Q: A phenylalanine on a strand, with arginines and aspartates nearby, marks this site on endoribonuclease YbeY from Phycisphaerae.

The target sequence is: MNATDHAISDREEPGSSNESELPPEPKLSLTCDVESDDCDERWLSMRIEAACDHLPRGVHRIAVRIVDDAEMIDLHRRFHDDATPTDVLTFDAGATDGPIDADIAVCLDEARRNASDRGHDVGRELLLYVVHGLLHCCGHDDHDADEHRRMHVEEDRILTAIGVGPVYGGDA

The starting 70-residue minibinder is: QEIPENSELYRLIYWRVKRDTENYLKSGDEEQYIKKLKNAILFWGGSDEVEALVYRLAAEFLEKLKKEQQ

The predicted pose of the binder on its target:
């Protein structure tokens, strides 16, 4: 009889061994590339995760980067050959008709300007940008006035449902 | 200069490349696969280190998942 110690190297799980060596994939990853005192990353992460429960499609993974004007312009140029500033840039990495798998860059400098103009804090503005990008991943569009209004209504619905409150206030 | 395997950046790239490769194996669309890998490289900064990691992981995932189909 040779009851060897359990053969550690003989695993029955094909193809999953690399995955077990790493932490589980997070649903949301938030990275701030800008040093800032006016963005509460923990609050923003919690609100984005809450917003995911109110989207028309499931979420597999979202990676959000908070960047400055310089990086946003650089990203915009590289992805769309367009060197103009923008508030949000969304890359849908998901399979067609599958759950959302998206990379989203949001511009802190643009959020500061718009938050000042609207009289609310920067975190609410950044959250709006993320929700806007996620709705595009869900097939929402805003290229005509009716779709634009419907998107604003949906953004306000989601923001209200997660306890933040509307941005457009029925003016959508 | 190398991206540490215990870093958050490594984990984010690892999962992104794994999923892009899985989707490629379902679709067969190599052009879209390469485009997604290049976009991931650009999204995460575009450095030689990020590029090397993305392509190394892609090669490893392709080999591993192909072996599982046999």
């Amino acid at each position: 009889m040779n009851a060897t110690d359990h053969a550690i190297s003989d695993r029955e799980e094909p193809g999953s061994s690399n995955e077990s060596e790493l932490p589980p994939e997070p649903k949301l990853s938030l990275t701030c590339d800008v040093e800032s005192d006016d963005c509460d990353e923990r609050w923003l992460s919690m609100r984005i995760e809450a917003a995911c429960d109110h989207l028309p499609r499931g979420v597999h993974r979202i990676a959000v980067r908070i960047v400055d004007d310089a990086e946003m312009i650089d990203l915009h140029r590289r992805f769309h050959d367009d060197a103009t500033p923008t508030d949000v840039l969304t890359f849908d990495a998901g399979a067609t008709d599958g759950p959302i798998d998206a990379d989203i860059a949001v511009c802190l400098d643009e959020a500061r300007r718009n938050a000042s103009d609207r009289g609310h804090d920067v975190g609410r503005e950044l959250l709006l940008y993320v929700v806007h990008g996620l709705l595009h991943c869900c097939g929402h569009d805003d290229h005509d006035a009716d779709e634009h209004r419907r998107m604003h209504v949906e953004e306000d619905r989601i923001l209200t449902a997660i306890g933040v409150g509307p941005v457009y206030g029925g003016d959508a | 200069q190398e991206i540490p395997e215990n870093s958050e950046l490594y984990r984010l790239i690892y999962w992104r490349v794994k999923r892009d490769t899985e989707n490629y194996l379902k679709s067969g669309d190599e052009e879209q696969y390469i485009k997604k890998l290049k976009n991931a490289i650009l999204f995460w900064g575009g450095s030689d280190e990020v590029e090397a990691l993305v392509y190394r992981l892609a090669a490893e995932f392709l080999e591993k998942l192909k072996k599982e189909q046999q």

How do they meet?

A: All structures and binding effects here come from computation, not measurement. That phenylalanine is the target's F91. Binder helix 2 lies against it and the target's R65, R78 and F79, while helix 1 covers the target's L22 to P26 stretch and reaches its acidic D101 and D103.

Q: Does E5Q+E22D+N39F+E68D undermine what the starting binder does well?

A: Yes, predicted binding weakens. On helix 2, F39 rests against the target's F79 and F91 just as N39 does, so the ring finds no new partner. Binder Q5 only grazes the target, and positions 22 and 68 have no lasting contact. The contacts don't explain the loss, and the starting design remains the current lead.

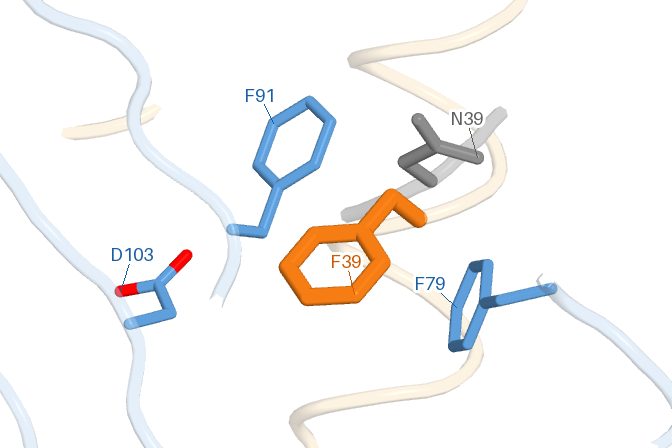
N39F beside target F79, F91 and D103, with the old side chain gray, the new one orange and target residues blue. These views use one predicted model apiece and draw its polar contacts as dashes; the text follows the consensus of the predictions, so the two can differ.

Q: Say Y14Q+W15H+L42M+F43N goes into the binder. Gain, loss or no real change?

A: A large predicted loss, with no reliable pose. In the current lead, Y14 and W15 cover the target's L22 to P26, L42 meets its R78, and F43 lies against its R65, D103, I104 and A105. Trading large aromatics for smaller polar groups probably removes packing, though no single mutation can be blamed.

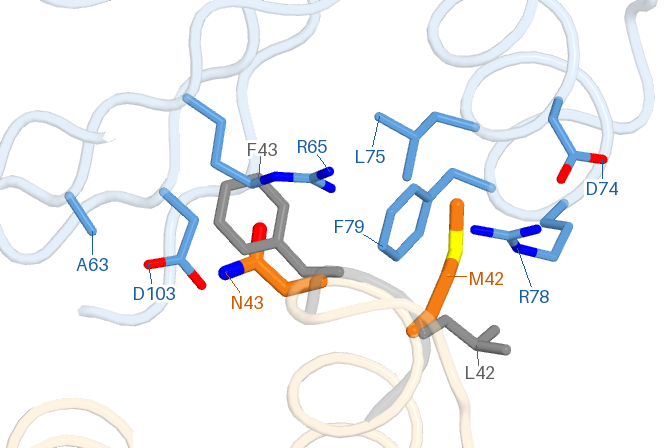
F43N+L42M laid onto the earlier pose, near target R65, R78, F79 and D103.

Q: F43D alone: good idea or bad idea for binding?

A: Predicted binding drops sharply, and the binder cannot be placed with confidence. Aspartate lacks the ring that spreads across the target's strands, and would put a negative charge near its D103. Lost packing and repulsion may both contribute.

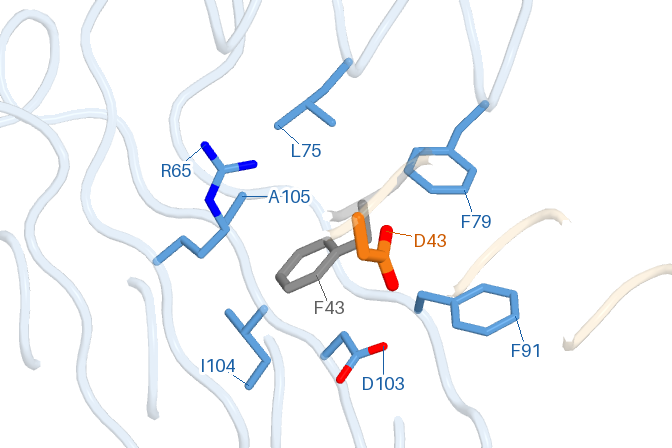
F43D laid onto the earlier pose, among target R65, F91, D103, I104 and A105.

Q: Does R11L reduce the binder's hold on the target?

A: No, the modelled hold becomes firmer, and this design becomes the current lead. Position 11 on helix 1 sits against the target's P23 either way, and binder W15 gains contact with target E19. Leucine plausibly suits the nonpolar proline ring better than a flexible, charged arginine does.

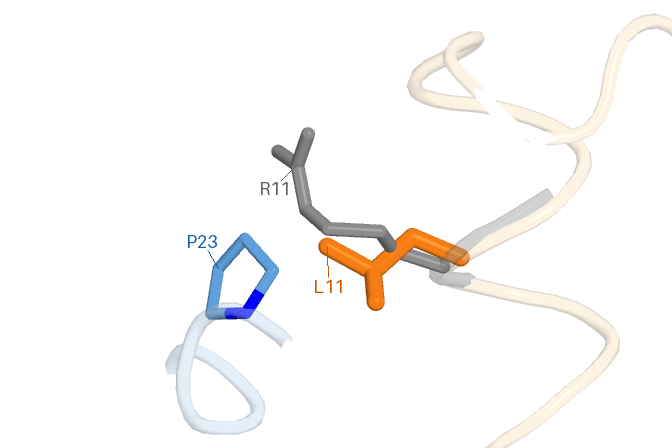
R11L next to target P23.

Q: Would R19Y+F43G+G45A be a step backward?

A: Yes, a long one in the prediction, and no dependable pose emerges. Tyrosine cannot make R19's salt bridges to target E25 and D101, and glycine removes the F43 ring. Alanine may also strain the binder loop where the G45 backbone hydrogen-bonds to target R78. These effects cannot be separated.

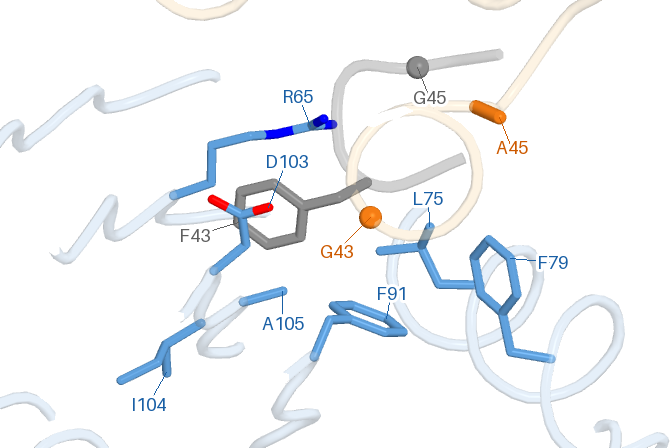
F43G+G45A with target R65, F79, F91 and D103.

Q: Does Y14E+F43L+G46N undermine the current lead?

A: Yes, computed binding is far worse and the placement is uncertain. Binder Y14 touches target L22 and hydrogen-bonds to target E19, which glutamate could repel. Leucine keeps position 43 nonpolar but lacks a flat face, while loop residue G46 only brushes target R78. Hydrophobicity alone may not suffice at 43, though the other mutations cloud that reading.

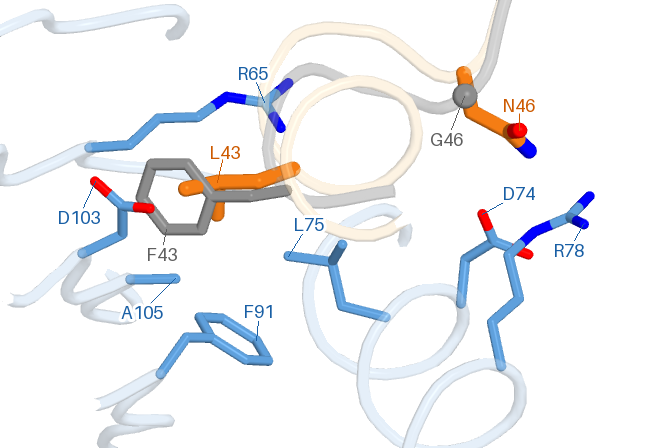
F43L+G46N with target R65, R78, F91 and D103.

Q: Suppose the binder takes L12D+R19N+L42I. Gain, loss or no real change?

A: A large predicted gain, so these join R11L in the current lead. Where L12 simply touches target S29, D12 hydrogen-bonds to it and forms a salt bridge with target R61. N19 gives up the arginine's salt bridges but hydrogen-bonds to target E25, and no longer holds a positive charge near R61. I42 keeps the target's R78 and F79 and adds its F91. Better charge matching around R61 is a plausible reason, but the credit belongs to the set.

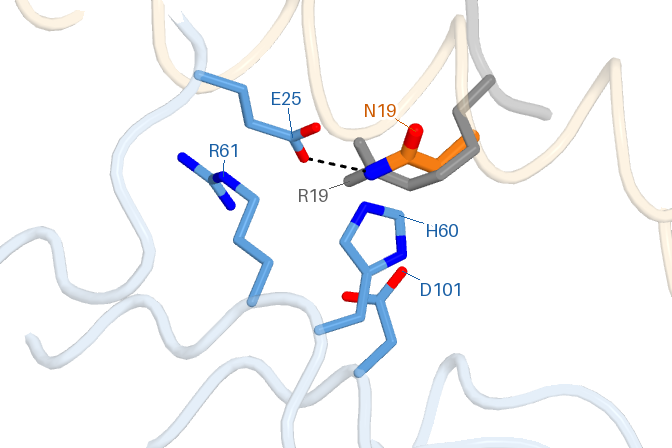
R19N among target E25, H60, R61 and D101.

Q: R16D: good or bad for binding?

A: Bad, as predicted binding drops. On helix 1, R16 touches target A93 and forms a salt bridge with target D103. D16 pairs with target R61 instead, but sits near the like-charged D103. The pose shifts, adding some contacts while binder I42 loses target F79. The new salt bridge apparently fails to repay these costs.

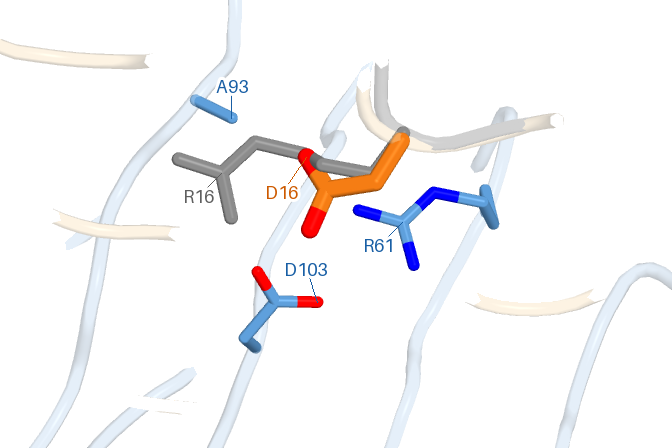
R16D near target R61, A93 and D103, with the old binder laid onto the new pose.

Q: Does N6A loosen the hold?

A: No, the computed hold is about the same. Neither side chain at this helix 1 position keeps contact with the target, and the mutation is not carried forward.

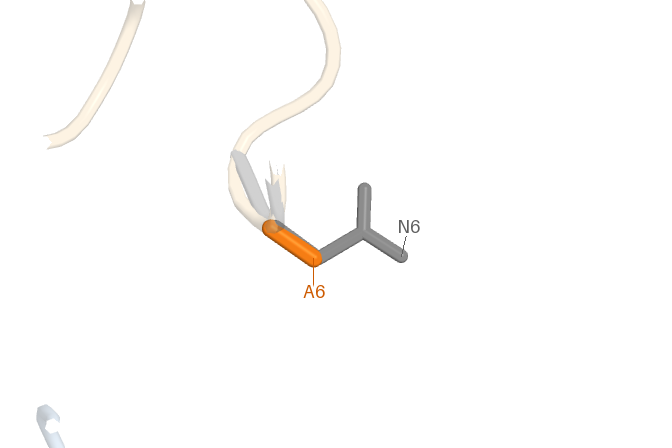
N6A with the old binder laid onto the new pose and no target residue close enough to draw.

Q: Would D12I+W15K+K36F+W44H set the binder back?

A: Yes, expected binding worsens greatly. I12 still touches target S29 but loses the hydrogen bond and the bridge to target R61. K15 stays against target E25. F36 keeps target A93 without the bond to its backbone, and H44 merely skims target R65, where W44 covers both it and A63. Binder N19 also loses its bond to E25. The losses probably add up.

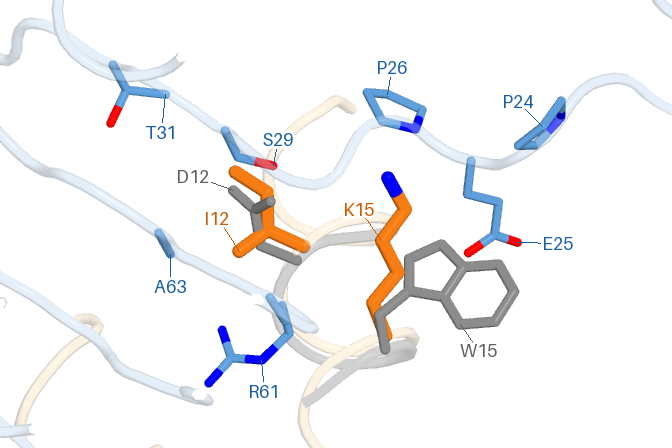
W15K+D12I with target E25, P26, S29 and R61.

Q: Does S7V undermine what the current lead does well?

A: No, it is predicted to keep pace. Serine and valine both lack a stable target contact at this point on helix 1, and the current lead stays unchanged.

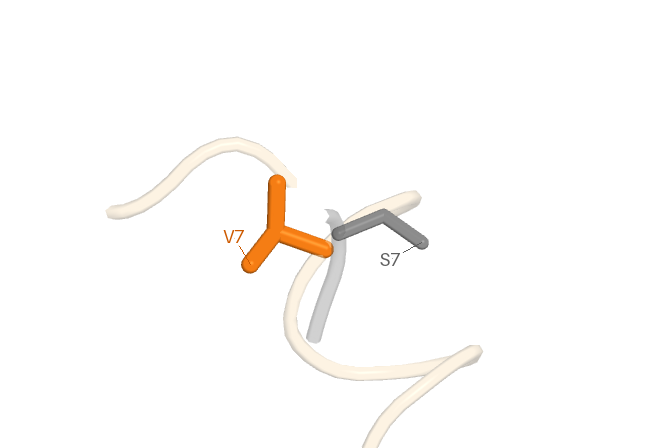
S7V, with no target residue near enough to show.

Q: Say L11E+N19S+G45I is engineered in. Gain, loss or neither?

A: A large computed loss, with a shifted pose. E11 gives up leucine's contacts with target L22 and P23. S19 hydrogen-bonds to target D101 in place of E25, and I45 retains the backbone bond to target R78. This fits a preference for a nonpolar residue at 11, although a branched side chain replacing the loop glycine could also matter.

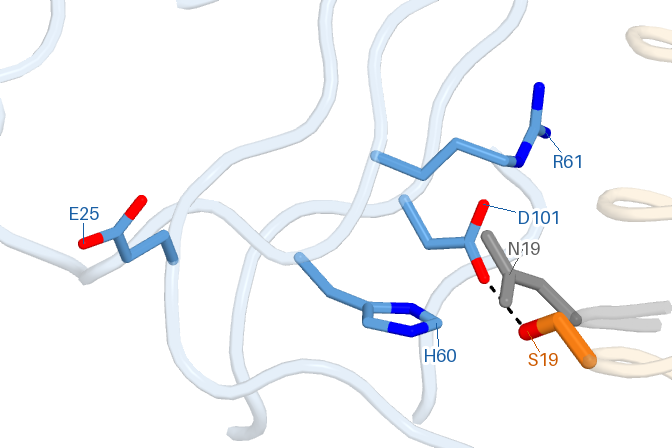
N19S among target E25, H60, R61 and D101.

Q: E22R: good idea or bad idea?

A: Neither, really. Predicted binding holds steady, and the mutation is not kept. Binder position 22 makes no persistent contact with either charge. Binder Y14 and W15 pick up contacts with target E19, without evident benefit.

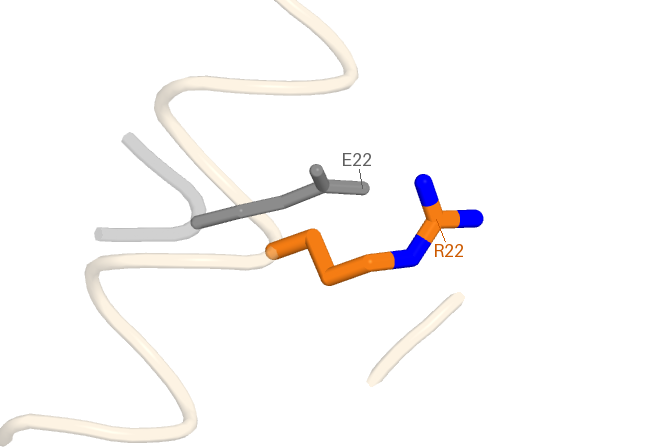
E22R, with no target residue within drawing distance.

Q: Does D20K weaken the binder's grip?

A: Yes, the modelled grip is much weaker. On helix 1, D20 sits near the like-charged target D101, whereas K20 rests on target A93, which looks helpful. Binder R16 leaves A93 and gains a salt bridge to D101. Lysine might disturb that neighbouring arginine, but the contacts don't explain so large a loss.

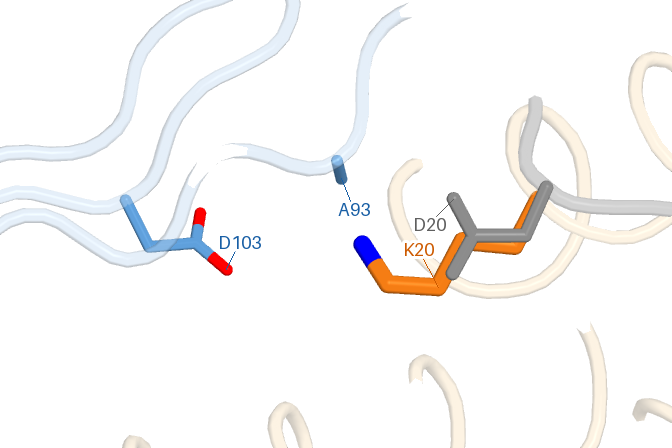
D20K near target A93 and D103.

Q: Would D12Q+I42A+F43W be a step backward?

A: Yes, predicted binding is far worse, with no trustworthy pose. Glutamine lacks the charge that pairs D12 with target R61, and alanine offers less than I42 to target R78, F79 and F91. Tryptophan may be too bulky for the space F43 fills, though this design doesn't isolate that.

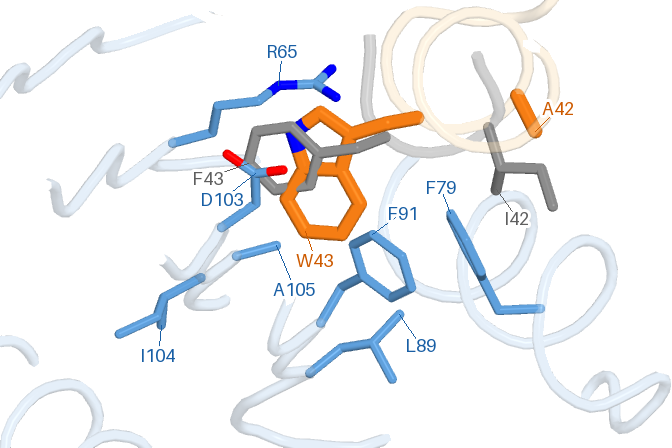
F43W+I42A with target R65, F79, F91 and D103.

Q: Does R16K+N19E+N39I undercut the current lead?

A: Yes, severely by prediction, and the binding position is unresolved. Glutamate at 19 would face the target's acidic E25 and D101. Lysine may not reproduce R16's pairing with target D103, and isoleucine changes the shape presented to target F79 and F91. Any of these could contribute.

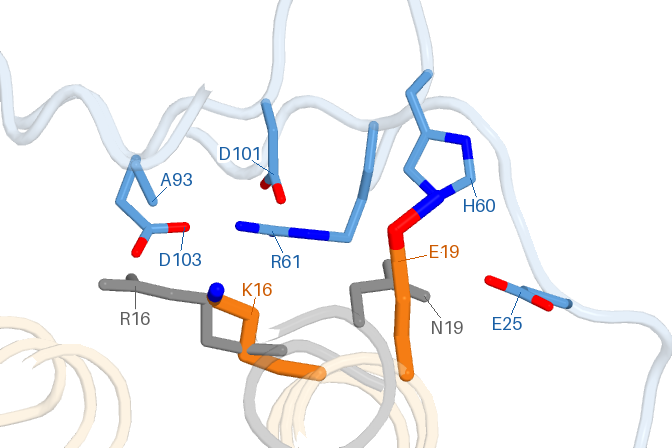
R16K+N19E with target E25, R61, D101 and D103.

Q: Say the binder gets S7V+W15Y+D20L+F61L. Gain, loss or no real change?

A: A predicted gain, making this the current lead. Y15 reaches target P26 and R61 as well as the E25 that W15 touches. L20 removes a negative charge near target D101 and settles on target A93, without the positive charge lysine brings. Binder R16 gains a salt bridge to D101 and a hydrogen bond to the target's A102 backbone.

In exchange, binder N19 and K36 lose their hydrogen bonds to target E25 and A93, and I42 loses target F79. Binder V7 and helix 3's L61 have no steady contact, so positions 15 and 20 are the likelier contributors, though neither is isolated.

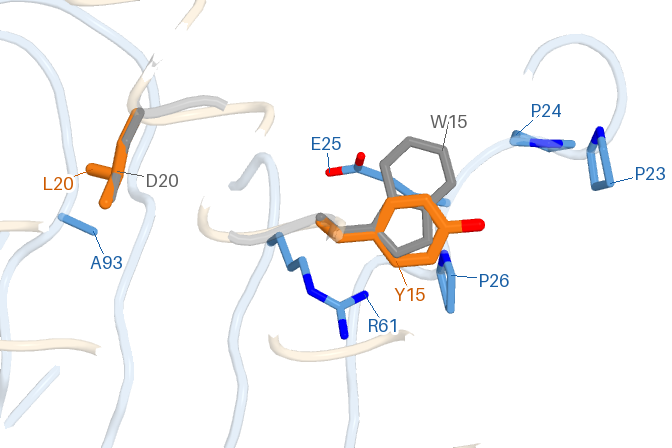
W15Y+D20L with target E25, P26, R61 and A93.

Q: Which design comes out best overall?

A: That one, which is predicted to bind far better than the start, with a confidently modelled interface. It carries S7V+R11L+L12D+W15Y+R19N+D20L+L42I+F61L.

Its sequence is: QEIPENVELYLDIYYRVKNLTENYLKSGDEEQYIKKLKNAIIFWGGSDEVEALVYRLAAELLEKLKKEQQ

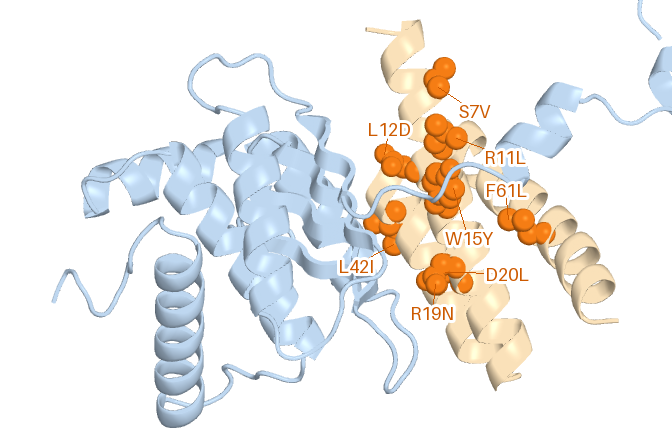
The whole final complex, with the target pale blue, the binder pale orange and side chains that differ from the start as orange spheres.

Q: What does this target want from a binder?

A: On helix 2, the predictions favor phenylalanine at 43, lying across the target's A63, R65, F91 and D103 to A105. Around it, binder N39 meets target F79 and F91, nonpolar I42 meets R78 and F91, and aromatic W44 covers A63 and R65. Binder K36 bonds to the target's G94 backbone, and the G45 backbone to its R78.

On helix 1, they favor matched charges: aspartate at 12 for target S29 and R61, arginine at 16 for target D101 and D103, and neutral, polar asparagine at 19 by target H60 and D101. They also favor leucine at 11 and 20 and an aromatic at 15. Of these positions, single mutations directly support the choices at 11, 16 and 43, while the rest lean on combined changes.

The predictions argue against replacing F43, since every design that does so fares far worse. They also disfavor an acid at 16, lysine at 20 and, more tentatively, a charge at 11.